# An antibody Fv designed against KhpA

The starting design was an antibody Fv that sat along a strand of RNA-binding protein KhpA from Deinococci. Nothing here was measured: all structures were computed, and every outcome was inferred from them.

Target sequence: MVVELVTYIAQNLVADPDRLEVEAREGGRGLTINIRCAKGDAGRIIGRGGRTINSIRTLARAAAEGHERVEVQLVDA

Starting design: VH: EVQLVESGGGLVQPGGSLRLSCAASGFTFSYYSMNWVRQAPGKGLEWVSYISKDGDSTYYADSVKGRFTISRDNAKNSLYLQMNSLRAEDTAVYYCARNHFTIIGPRIALTFDYWGQGTLVTVSS VL: DIVMTQSPLSLPVTPGEPASISCRSSQSLLISNGKNYFDWYLQKPGQSPQLLIYLASRRFSGVPDRFSGSGSGTDFTLKISRVEAEDVGVYYCMQHVTLYTFGQGTRLEIK

Modelled complex:
Amino acid sequence: MVVELVTYIAQNLVADPDRLEVEAREGGRGLTINIRCAKGDAGRIIGRGGRTINSIRTLARAAAEGHERVEVQLVDA
Amino acid sequence: EVQLVESGGGLVQPGGSLRLSCAASGFTFSYYSMNWVRQAPGKGLEWVSYISKDGDSTYYADSVKGRFTISRDNAKNSLYLQMNSLRAEDTAVYYCARNHFTIIGPRIALTFDYWGQGTLVTVSS
Amino acid sequence: DIVMTQSPLSLPVTPGEPASISCRSSQSLLISNGKNYFDWYLQKPGQSPQLLIYLASRRFSGVPDRFSGSGSGTDFTLKISRVEAEDVGVYYCMQHVTLYTFGQGTRLEIK
């Protein structure tokens, strides 16, 4: 599932996977995935110039198969 | 919009059976574990049963174990509760409820984010 | 078995005043991941329950910020900073460490 894919990717990016949180909300307007992590791990998820988080978004949209509106957000814990 | 609509409640004699249904719409049903929760008239909430998203894991409250069976049909976006050997104390409004899940490291927290309107089951002679 | 005990069972309030509801569990709800597996639900008159607070302190989407949850381990509190007429109903706490157990409910009423 999309949330499991995002979780797997994020787990392999962060230094502290035990503090990683991933939750998804699905409704009529699409899927929103919120990521929370330890403060020191935010940069690992975002990546230089946002390249990493944009790659996560691309993979999440591909995995959603027909979900045109998939959002992935890093939120403050 | 997320909708859950229960049906199949009614009046039944003790020892009888009923099958409840919950029709889901507005979300991808197969992504979510589901529950039945009941409320006797004038009383509080009591969890009844759980089923995992793929149907492979089920759990029951001790008060219904062996008498009630939870099932789902993901192709029909439907949740079911087969209730057998009904007793007066099973009289309640039965709600279906969706789990909101949060993955936290290797664990999952499961709450009840959306509930149906409920269907009344009355067990009386 | 985990027992959830709410107090008070009935809570008359004046509109605009704060309100506080307590819930105590017979066992700690704090898991090794640092999270409390504890929720608050509201059932308004004639309606099905709705989620207010999950994981002890996290507001569910659409819940007004006058609602806040706090506490850890065995003692939890729901606070409403300024009660409004639409807040009337029965508030239930719930644990989800071992299956699910609800508290007996707290009826909030306008006096």
């Amino acid at each position: 599932m999309v949330v499991e894919l995002v979780t797997y990717i994020a787990q392999n990016l962060v230094a502290d996977p035990d503090r990683l949180e991933v939750e998804a909300r699905e409704g009529g307007r699409g899927l929103t995935i919120n990521i929370r992590c330890a403060k020191g791990d935010a940069g690992r998820i975002i990546g230089r110039g946002g390249r990493t988080i944009n790659s996560i978004r691309t993979l999440a949209r591909a995995a959603a198969e027909g979900h045109e509106r998939v959002e992935v957000q890093l939120v403050d814990a | 919009e997320v909708q859950l609509v229960e049906s199949g409640g009614g009046l039944v004699q003790p020892g009888g059976s009923l099958r409840l249904s919950c029709a889901a719409s507005g979300f991808t049903f197969s992504y979510y574990s589901m529950n039945w929760v009941r409320q006797a008239p004038g009383k509080g909430l009591e969890w009844v049963s759980y089923i995992s998203k793929d149907g492979d894991s089920t759990y029951y409250a001790d008060s219904v174990k062996g008498r009630f069976t939870i099932s789902r049909d993901n192709a029909k976006n439907s949740l079911y509760l087969q209730m057998n050997s009904l007793r007066a104390e099973d009289t309640a409004v039965y709600y279906c409820a969706r789990n909101h899940f949060t993955i936290i490291g290797p664990r999952i927290a499961l709450t009840f984010d959306y509930w149906g309107q409920g269907t009344l089951v009355t067990v009386s002679s | 078995d985990i027992v959830m005990t709410q107090s008070p069972l009935s809570l008359p309030v004046t509109p605009g005043e704060p309100a506080s509801i307590s819930c105590r569990s017979s066992q700690s709800l704090l898991i090794s991941n640092g999270k409390n597996y504890f929720d608050w639900y509201l059932q308004k008159p004639g309606q099905s329950p709705q989620l207010l607070i999950y994981l002890a302190s996290r507001r569910f989407s659409g819940v007004p910020d006058r609602f806040s949850g706090s506490g850890s381990g065995t003692d939890f509190t729901l606070k409403i900073s300024r009660v409004e007429a639409e807040d009337v109903g029965v508030y239930y706490c719930m644990q989800h460490v071992t299956l699910y157990t609800f508290g007996q409910g707290t009826r909030l009423e306008i006096k």

Numbering is sequential along each chain. Binder residues are marked VH or VL, and unmarked residues belong to the target.

In CDR-H3, VH I103 and VH G105 paired their backbones with target V22 and L20, while VH F101 rested against V3. Around this loop, the binder met acidic side chains. VL K35 and VL R58 formed salt bridges with E21, as VH K53 did with E4. Hydrogen bonds linked VH H100, VH T102 and VL Y54 to E23, and VH T28 to E26.

Design 1. VH took F to E at position 27, K to R at 53 and T to R at 102, for a large predicted loss. Originally, these positions had grazed E26, bridged to E4 and hydrogen-bonded to E23, respectively. The variant could not be placed reliably, so no new contacts explained the result.

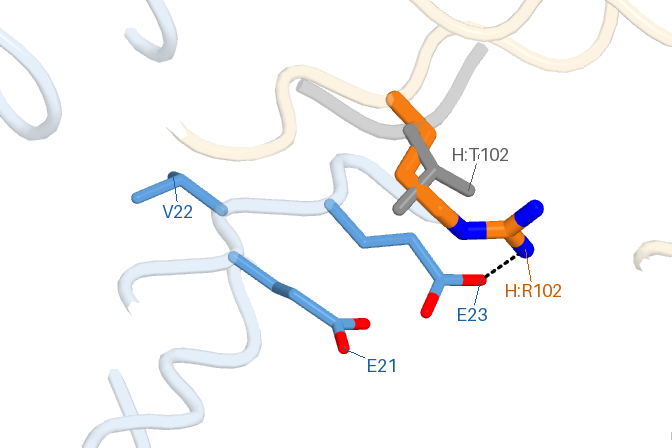
VH T to R at position 102 is shown with target E21, V22 and E23, the old side chain gray, the new one orange and the target's residues blue. Throughout, dashed lines are the polar contacts of just the one model drawn; the description keeps to bonds found in a majority of the models.

Design 2. The swaps were Y to W at VH position 32, K to R at VL 35 and F to Y at VL 60. The predicted effect was positive, and this became the working design. Where VH Y32 had leaned on E26, the tryptophan spread across A24, R25 and E26 and hydrogen-bonded to E26. VL R35 kept the E21 salt bridge, VL Y60 brushed R25, and VH R98 gained a bond to the E26 backbone, though VH T102 lost its bond to E23. Broader coverage of the strand probably helped, but no swap was tested alone.

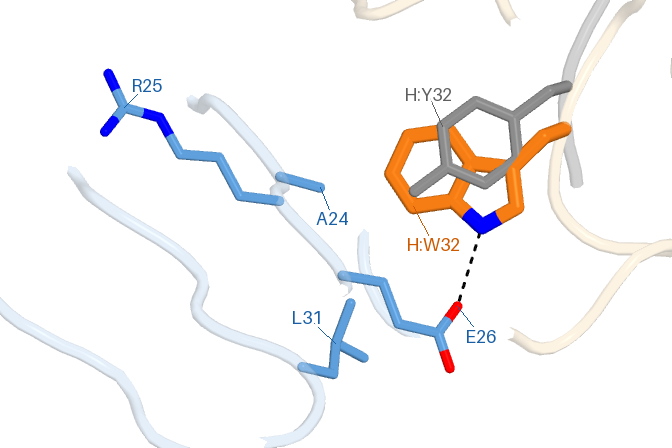
VH Y to W at position 32 appears with target A24, R25, E26 and L31.

Design 3. A single swap, Y to F at VL position 100, gave a predicted gain and was carried forward. Neither ring at this CDR-L3 position touched the target consistently. Elsewhere, VH Y31 settled against E68, VH W32 against L31 and VL R58 against R36. The benefit may have been indirect; the contacts did not show how removing the hydroxyl produced it.

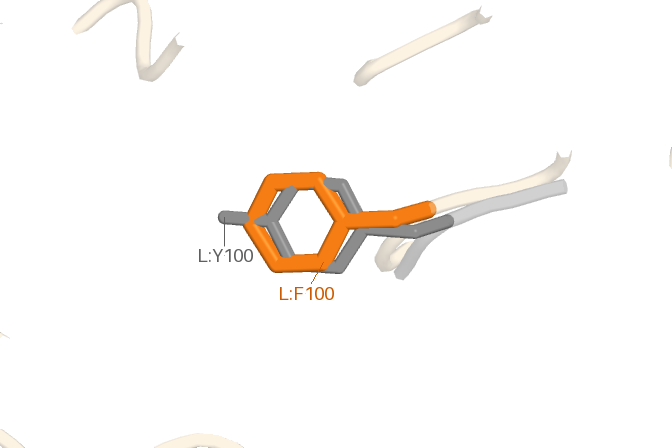
VL Y to F at position 100 is shown, with no target residue near enough to draw.

Design 4. G to F at VH position 105 came with Y to L at VL 54 and R to T at VL 58. The predicted effect was strongly negative. VH F105 gave up the glycine's backbone bond to L20 and only skimmed Q11 and L20. The shorter VL side chains lost the hydrogen bonds to E23 and R25 and the E21 salt bridge, which likely left the charged strand short of partners.

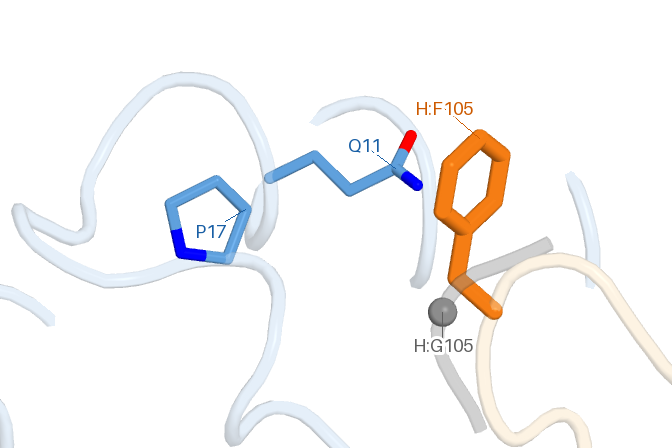
VH G to F at position 105 is drawn with target Q11 and P17.

Design 5. Swapping I to T at VH position 103, G to S at VH 105 and R to K at VL 58 brought a large predicted loss. VH T103 stayed paired with V22 and added a hydrogen bond to T7, and VL K58 still bridged to E21. VH S105, however, lost the L20 backbone bond, as phenylalanine had. Glycine may allow a loop shape that other residues resist.

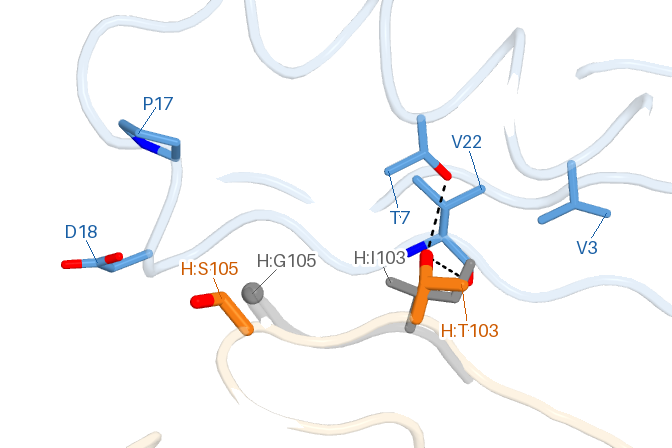
VH I to T at position 103 and G to S at 105 appear with target V3, T7, P17, D18 and V22.

Design 6. VH received G to L at position 26, T to I at 28 and F to Y at 101, and the predicted loss was large. VH L26 stayed marginal, while VH I28 traded the threonine's side-chain hydrogen bond to E26 for packing against E26 and E68. VH Y101 kept V3 but no longer lay against M1 and A24, perhaps because a hydroxyl suited that nonpolar patch poorly.

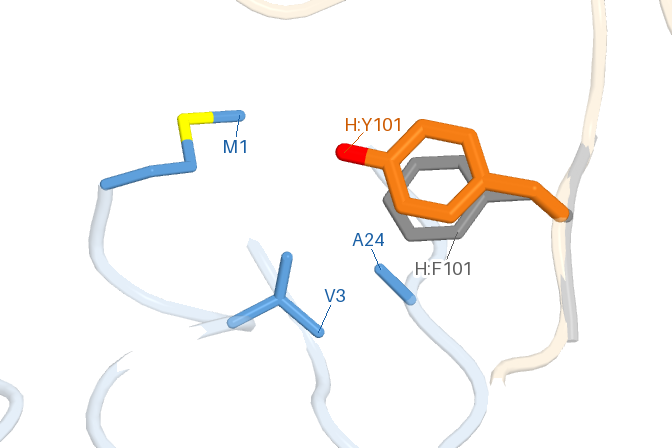
VH F to Y at position 101 is shown with target M1, V3 and A24.

Design 7. With T to H at VH position 28, I to Y at VH 104 and S to Q at VL 61, the predicted effect was negative. VH H28 and VL Q61 preserved the bonds to E26 and R25. VH Y104 reached beyond E21 to R19, L20 and the D18 backbone. These contacts did not explain the loss, although VH Y31 left E68 and VH W32 left L31.

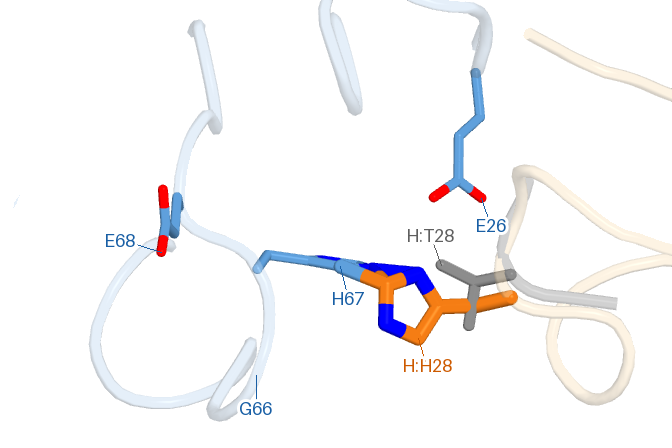
VH T to H at position 28 appears with target E26, G66, H67 and E68.

Design 8. F to Y at VH position 101, R to N at VL 35 and Y to R at VL 54 produced a predicted loss. VH Y101 came away from M1 and V3, and neutral VL N35 could not keep the E21 salt bridge. VL R54 replaced the tyrosine's hydrogen bonds with a salt bridge to E23, but sat near R25 and R36, where repulsion may have offset it.

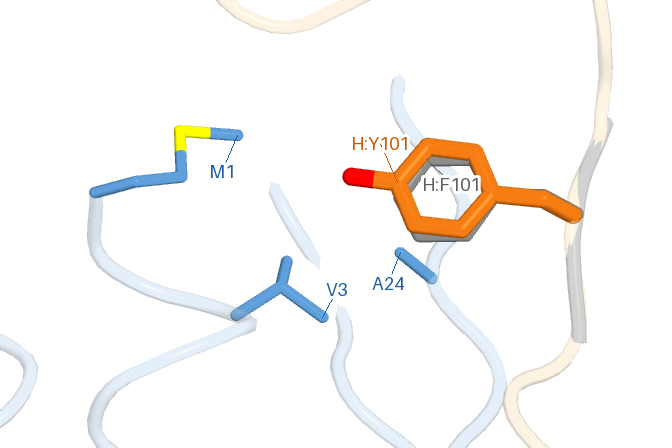
VH F to Y at position 101 is drawn beside target M1, V3 and A24.

Design 9. This design combined R to K at VH position 98, F to W at VH 101 and S to G at VL 61. Its predicted effect was negative. VH K98 lost the bond to the E26 backbone, and VL G61 the bond to R25. VH W101 held its backbone bond to A24 without the phenylalanine's packing, suggesting that the patch did not accommodate a larger side chain.

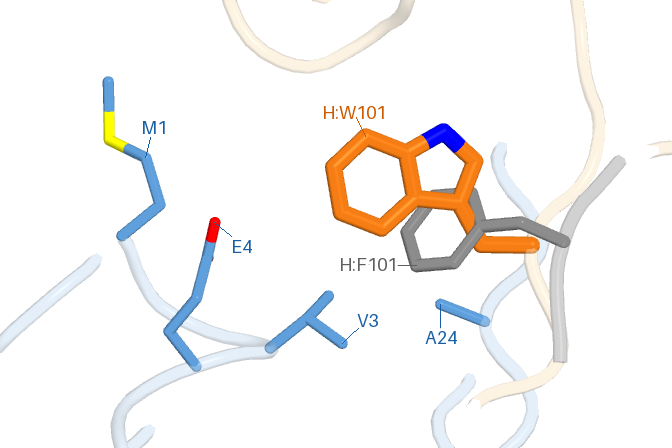
VH F to W at position 101 is shown with target M1, V3, E4 and A24.

Design 10. I to L at VH position 103, R to K at VL 58 and S to K at VL 61 led to a large predicted loss. The V22 pairing and E21 salt bridge survived, while VL K58 stopped resting on R36 and VL K61 lost the R25 hydrogen bond. Such modest changes did not account for the size of the loss.

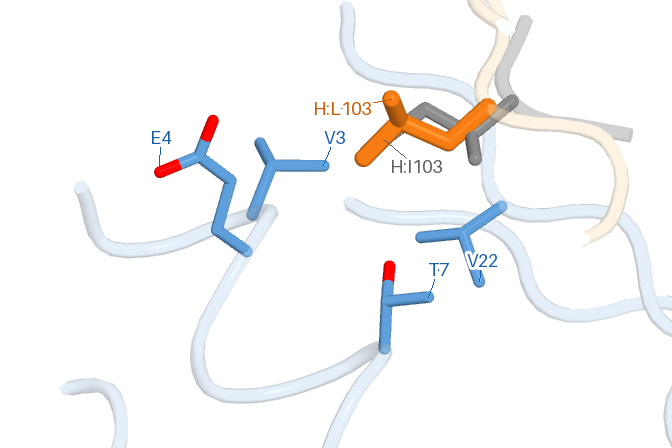
VH I to L at position 103 appears with target V3, E4, T7 and V22.

Design 11. For T to Y at VH position 102, I to V at VH 103 and Y to R at VL 54, the predicted effect was sharply negative. VH Y102 added a hydrogen bond to E23, and VH V103 touched T7 while staying paired with V22. VL R54 again bridged to E23 close to the like charge of R36, and VH Y31 and VH K53 slipped off M1. Repulsion or crowding around E23 may have outweighed the additions.

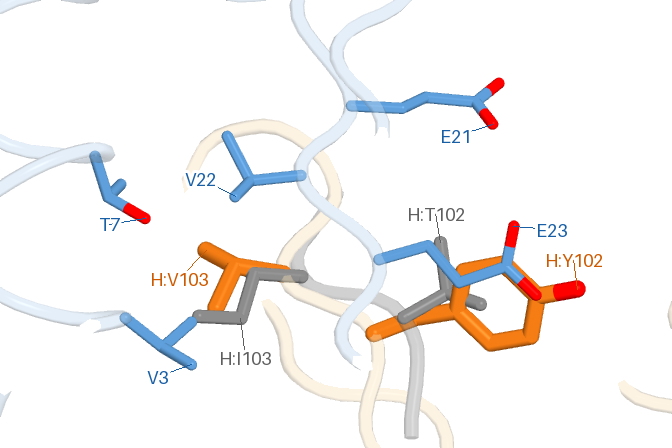
VH T to Y at position 102 and I to V at 103 are drawn with target V3, T7, E21, V22 and E23.

Design 12. F to L at VH position 27, I to W at VH 103 and R to N at VL 35 gave a large predicted loss. The old residues had supplied packing on E26, pairing with V22 and a salt bridge to E21. No dependable placement emerged for the variant, so the cause remained unclear.

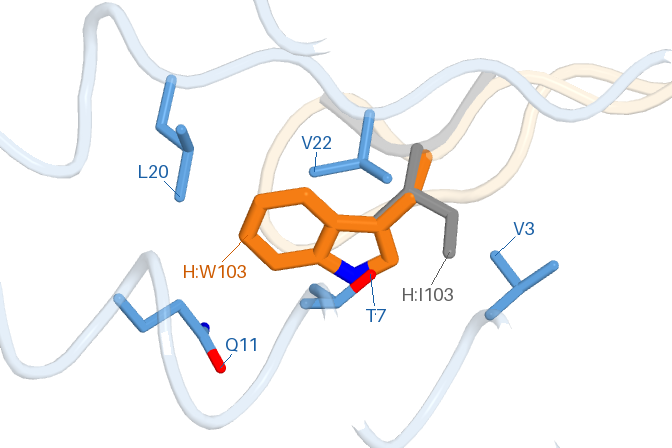
VH I to W at position 103 is shown with target V3, T7, Q11, L20 and V22.

Design 13. VH took S to T at position 57, T to V at 102 and T to S at 111. The result was a predicted gain, and all these swaps entered the working design. VH positions 57 and 111 had no lasting target contact before or after. VH T102 had rested on E23 without a hydrogen bond, whereas the similarly sized valine lay against both E21 and E23. A small nonpolar group plausibly suited the glutamates' carbon stems, though its contribution was not isolated.

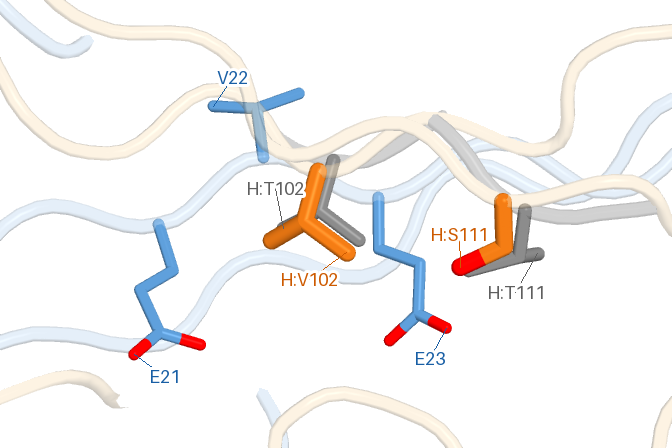
VH T to V at position 102 and T to S at 111 appear with target E21, V22 and E23.

Design 14. T to M at VH position 28, F to Y at VH 101 and S to G at VL 61 had a negative predicted effect. Lacking hydroxyls, VH M28 and VL G61 lost the side-chain hydrogen bonds to E26 and R25. VH Y101 kept A24 but lost V3, once more covering less than phenylalanine.

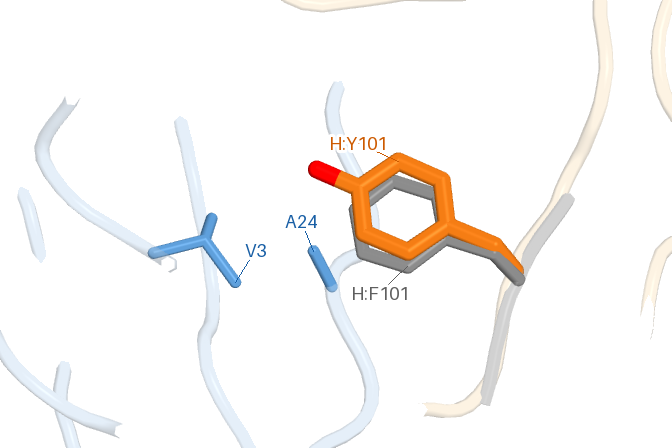
VH F to Y at position 101 is shown with target V3 and A24.

Design 15. On its own, R to W at VL position 58 gave a predicted loss. Tryptophan lay against R36 and removed the like-charge pairing there, but gave up the E21 salt bridge, and VH V102 also left E21. The bridge was apparently worth more than relief from repulsion.

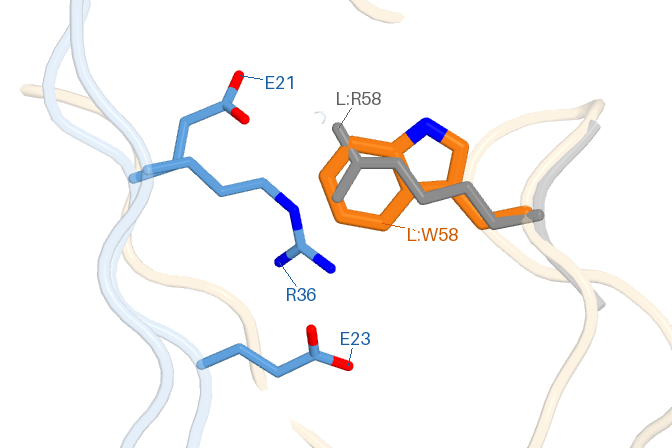
VL R to W at position 58 is drawn with target E21, E23 and R36.

Design 16. The swaps were W to N at VH position 32, I to G at VH 103 and R to L at VL 58. A large predicted loss followed, and the variant's position on the target was uncertain. It may have lost too much support at once: the ring covering A24 to E26, the side chain at the V22 pairing and a charge facing E21.

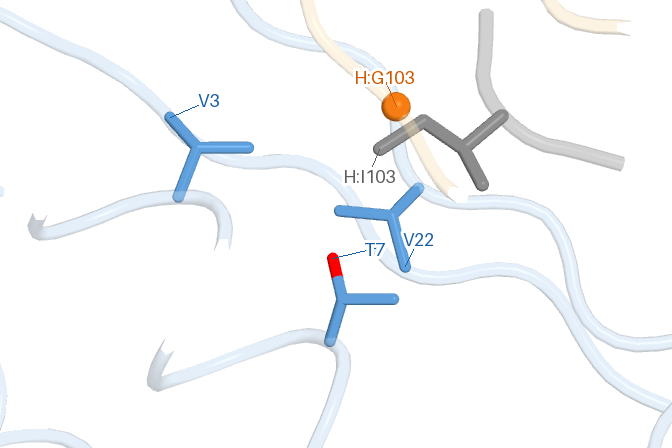
VH I to G at position 103, laid onto the working design's pose, appears with target V3, T7 and V22.

Design 13 was the best overall, a large predicted gain over the start. It carried W32, T57, V102 and S111 in VH, and R35, Y60 and F100 in VL.

Final design: VH: EVQLVESGGGLVQPGGSLRLSCAASGFTFSYWSMNWVRQAPGKGLEWVSYISKDGDTTYYADSVKGRFTISRDNAKNSLYLQMNSLRAEDTAVYYCARNHFVIIGPRIALSFDYWGQGTLVTVSS VL: DIVMTQSPLSLPVTPGEPASISCRSSQSLLISNGRNYFDWYLQKPGQSPQLLIYLASRRYSGVPDRFSGSGSGTDFTLKISRVEAEDVGVYYCMQHVTLFTFGQGTRLEIK

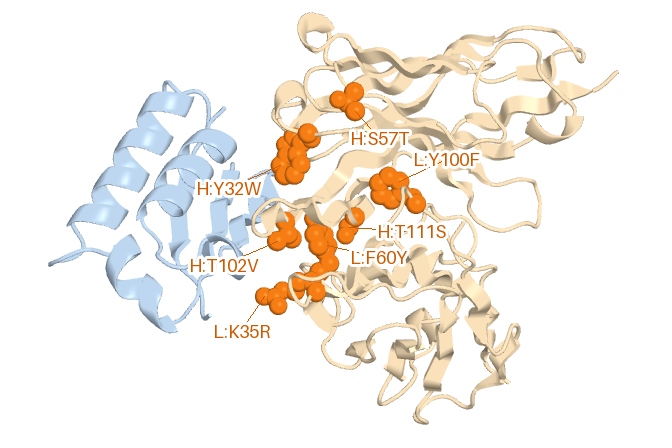
The whole final complex is shown with the target pale blue, the binder pale orange and the side chains that differ from the start as orange spheres.

The predictions favored a CDR-H3 that paired its backbone with target L20 and V22, with glycine at VH 105 and isoleucine at VH 103. Beside these, they favored phenylalanine at VH 101 against V3 and A24, and a small nonpolar residue at VH 102. The target's acids were best met by arginines at VL 35 and 58 for E21, VH H100 and VL Y54 for E23, and VH T28, VH W32 and VH R98 around E26. Target R25 was served by the ring of VL Y60 and the hydroxyl of VL S61.

The predictions disfavored enlarging VH 101, 102 or 105, replacing VH I103, removing the E21 salt bridges, and placing arginine at VL 54 near R36. Most of these lessons came from combined swaps, since only Y to F at VL 100 and R to W at VL 58 were tested alone.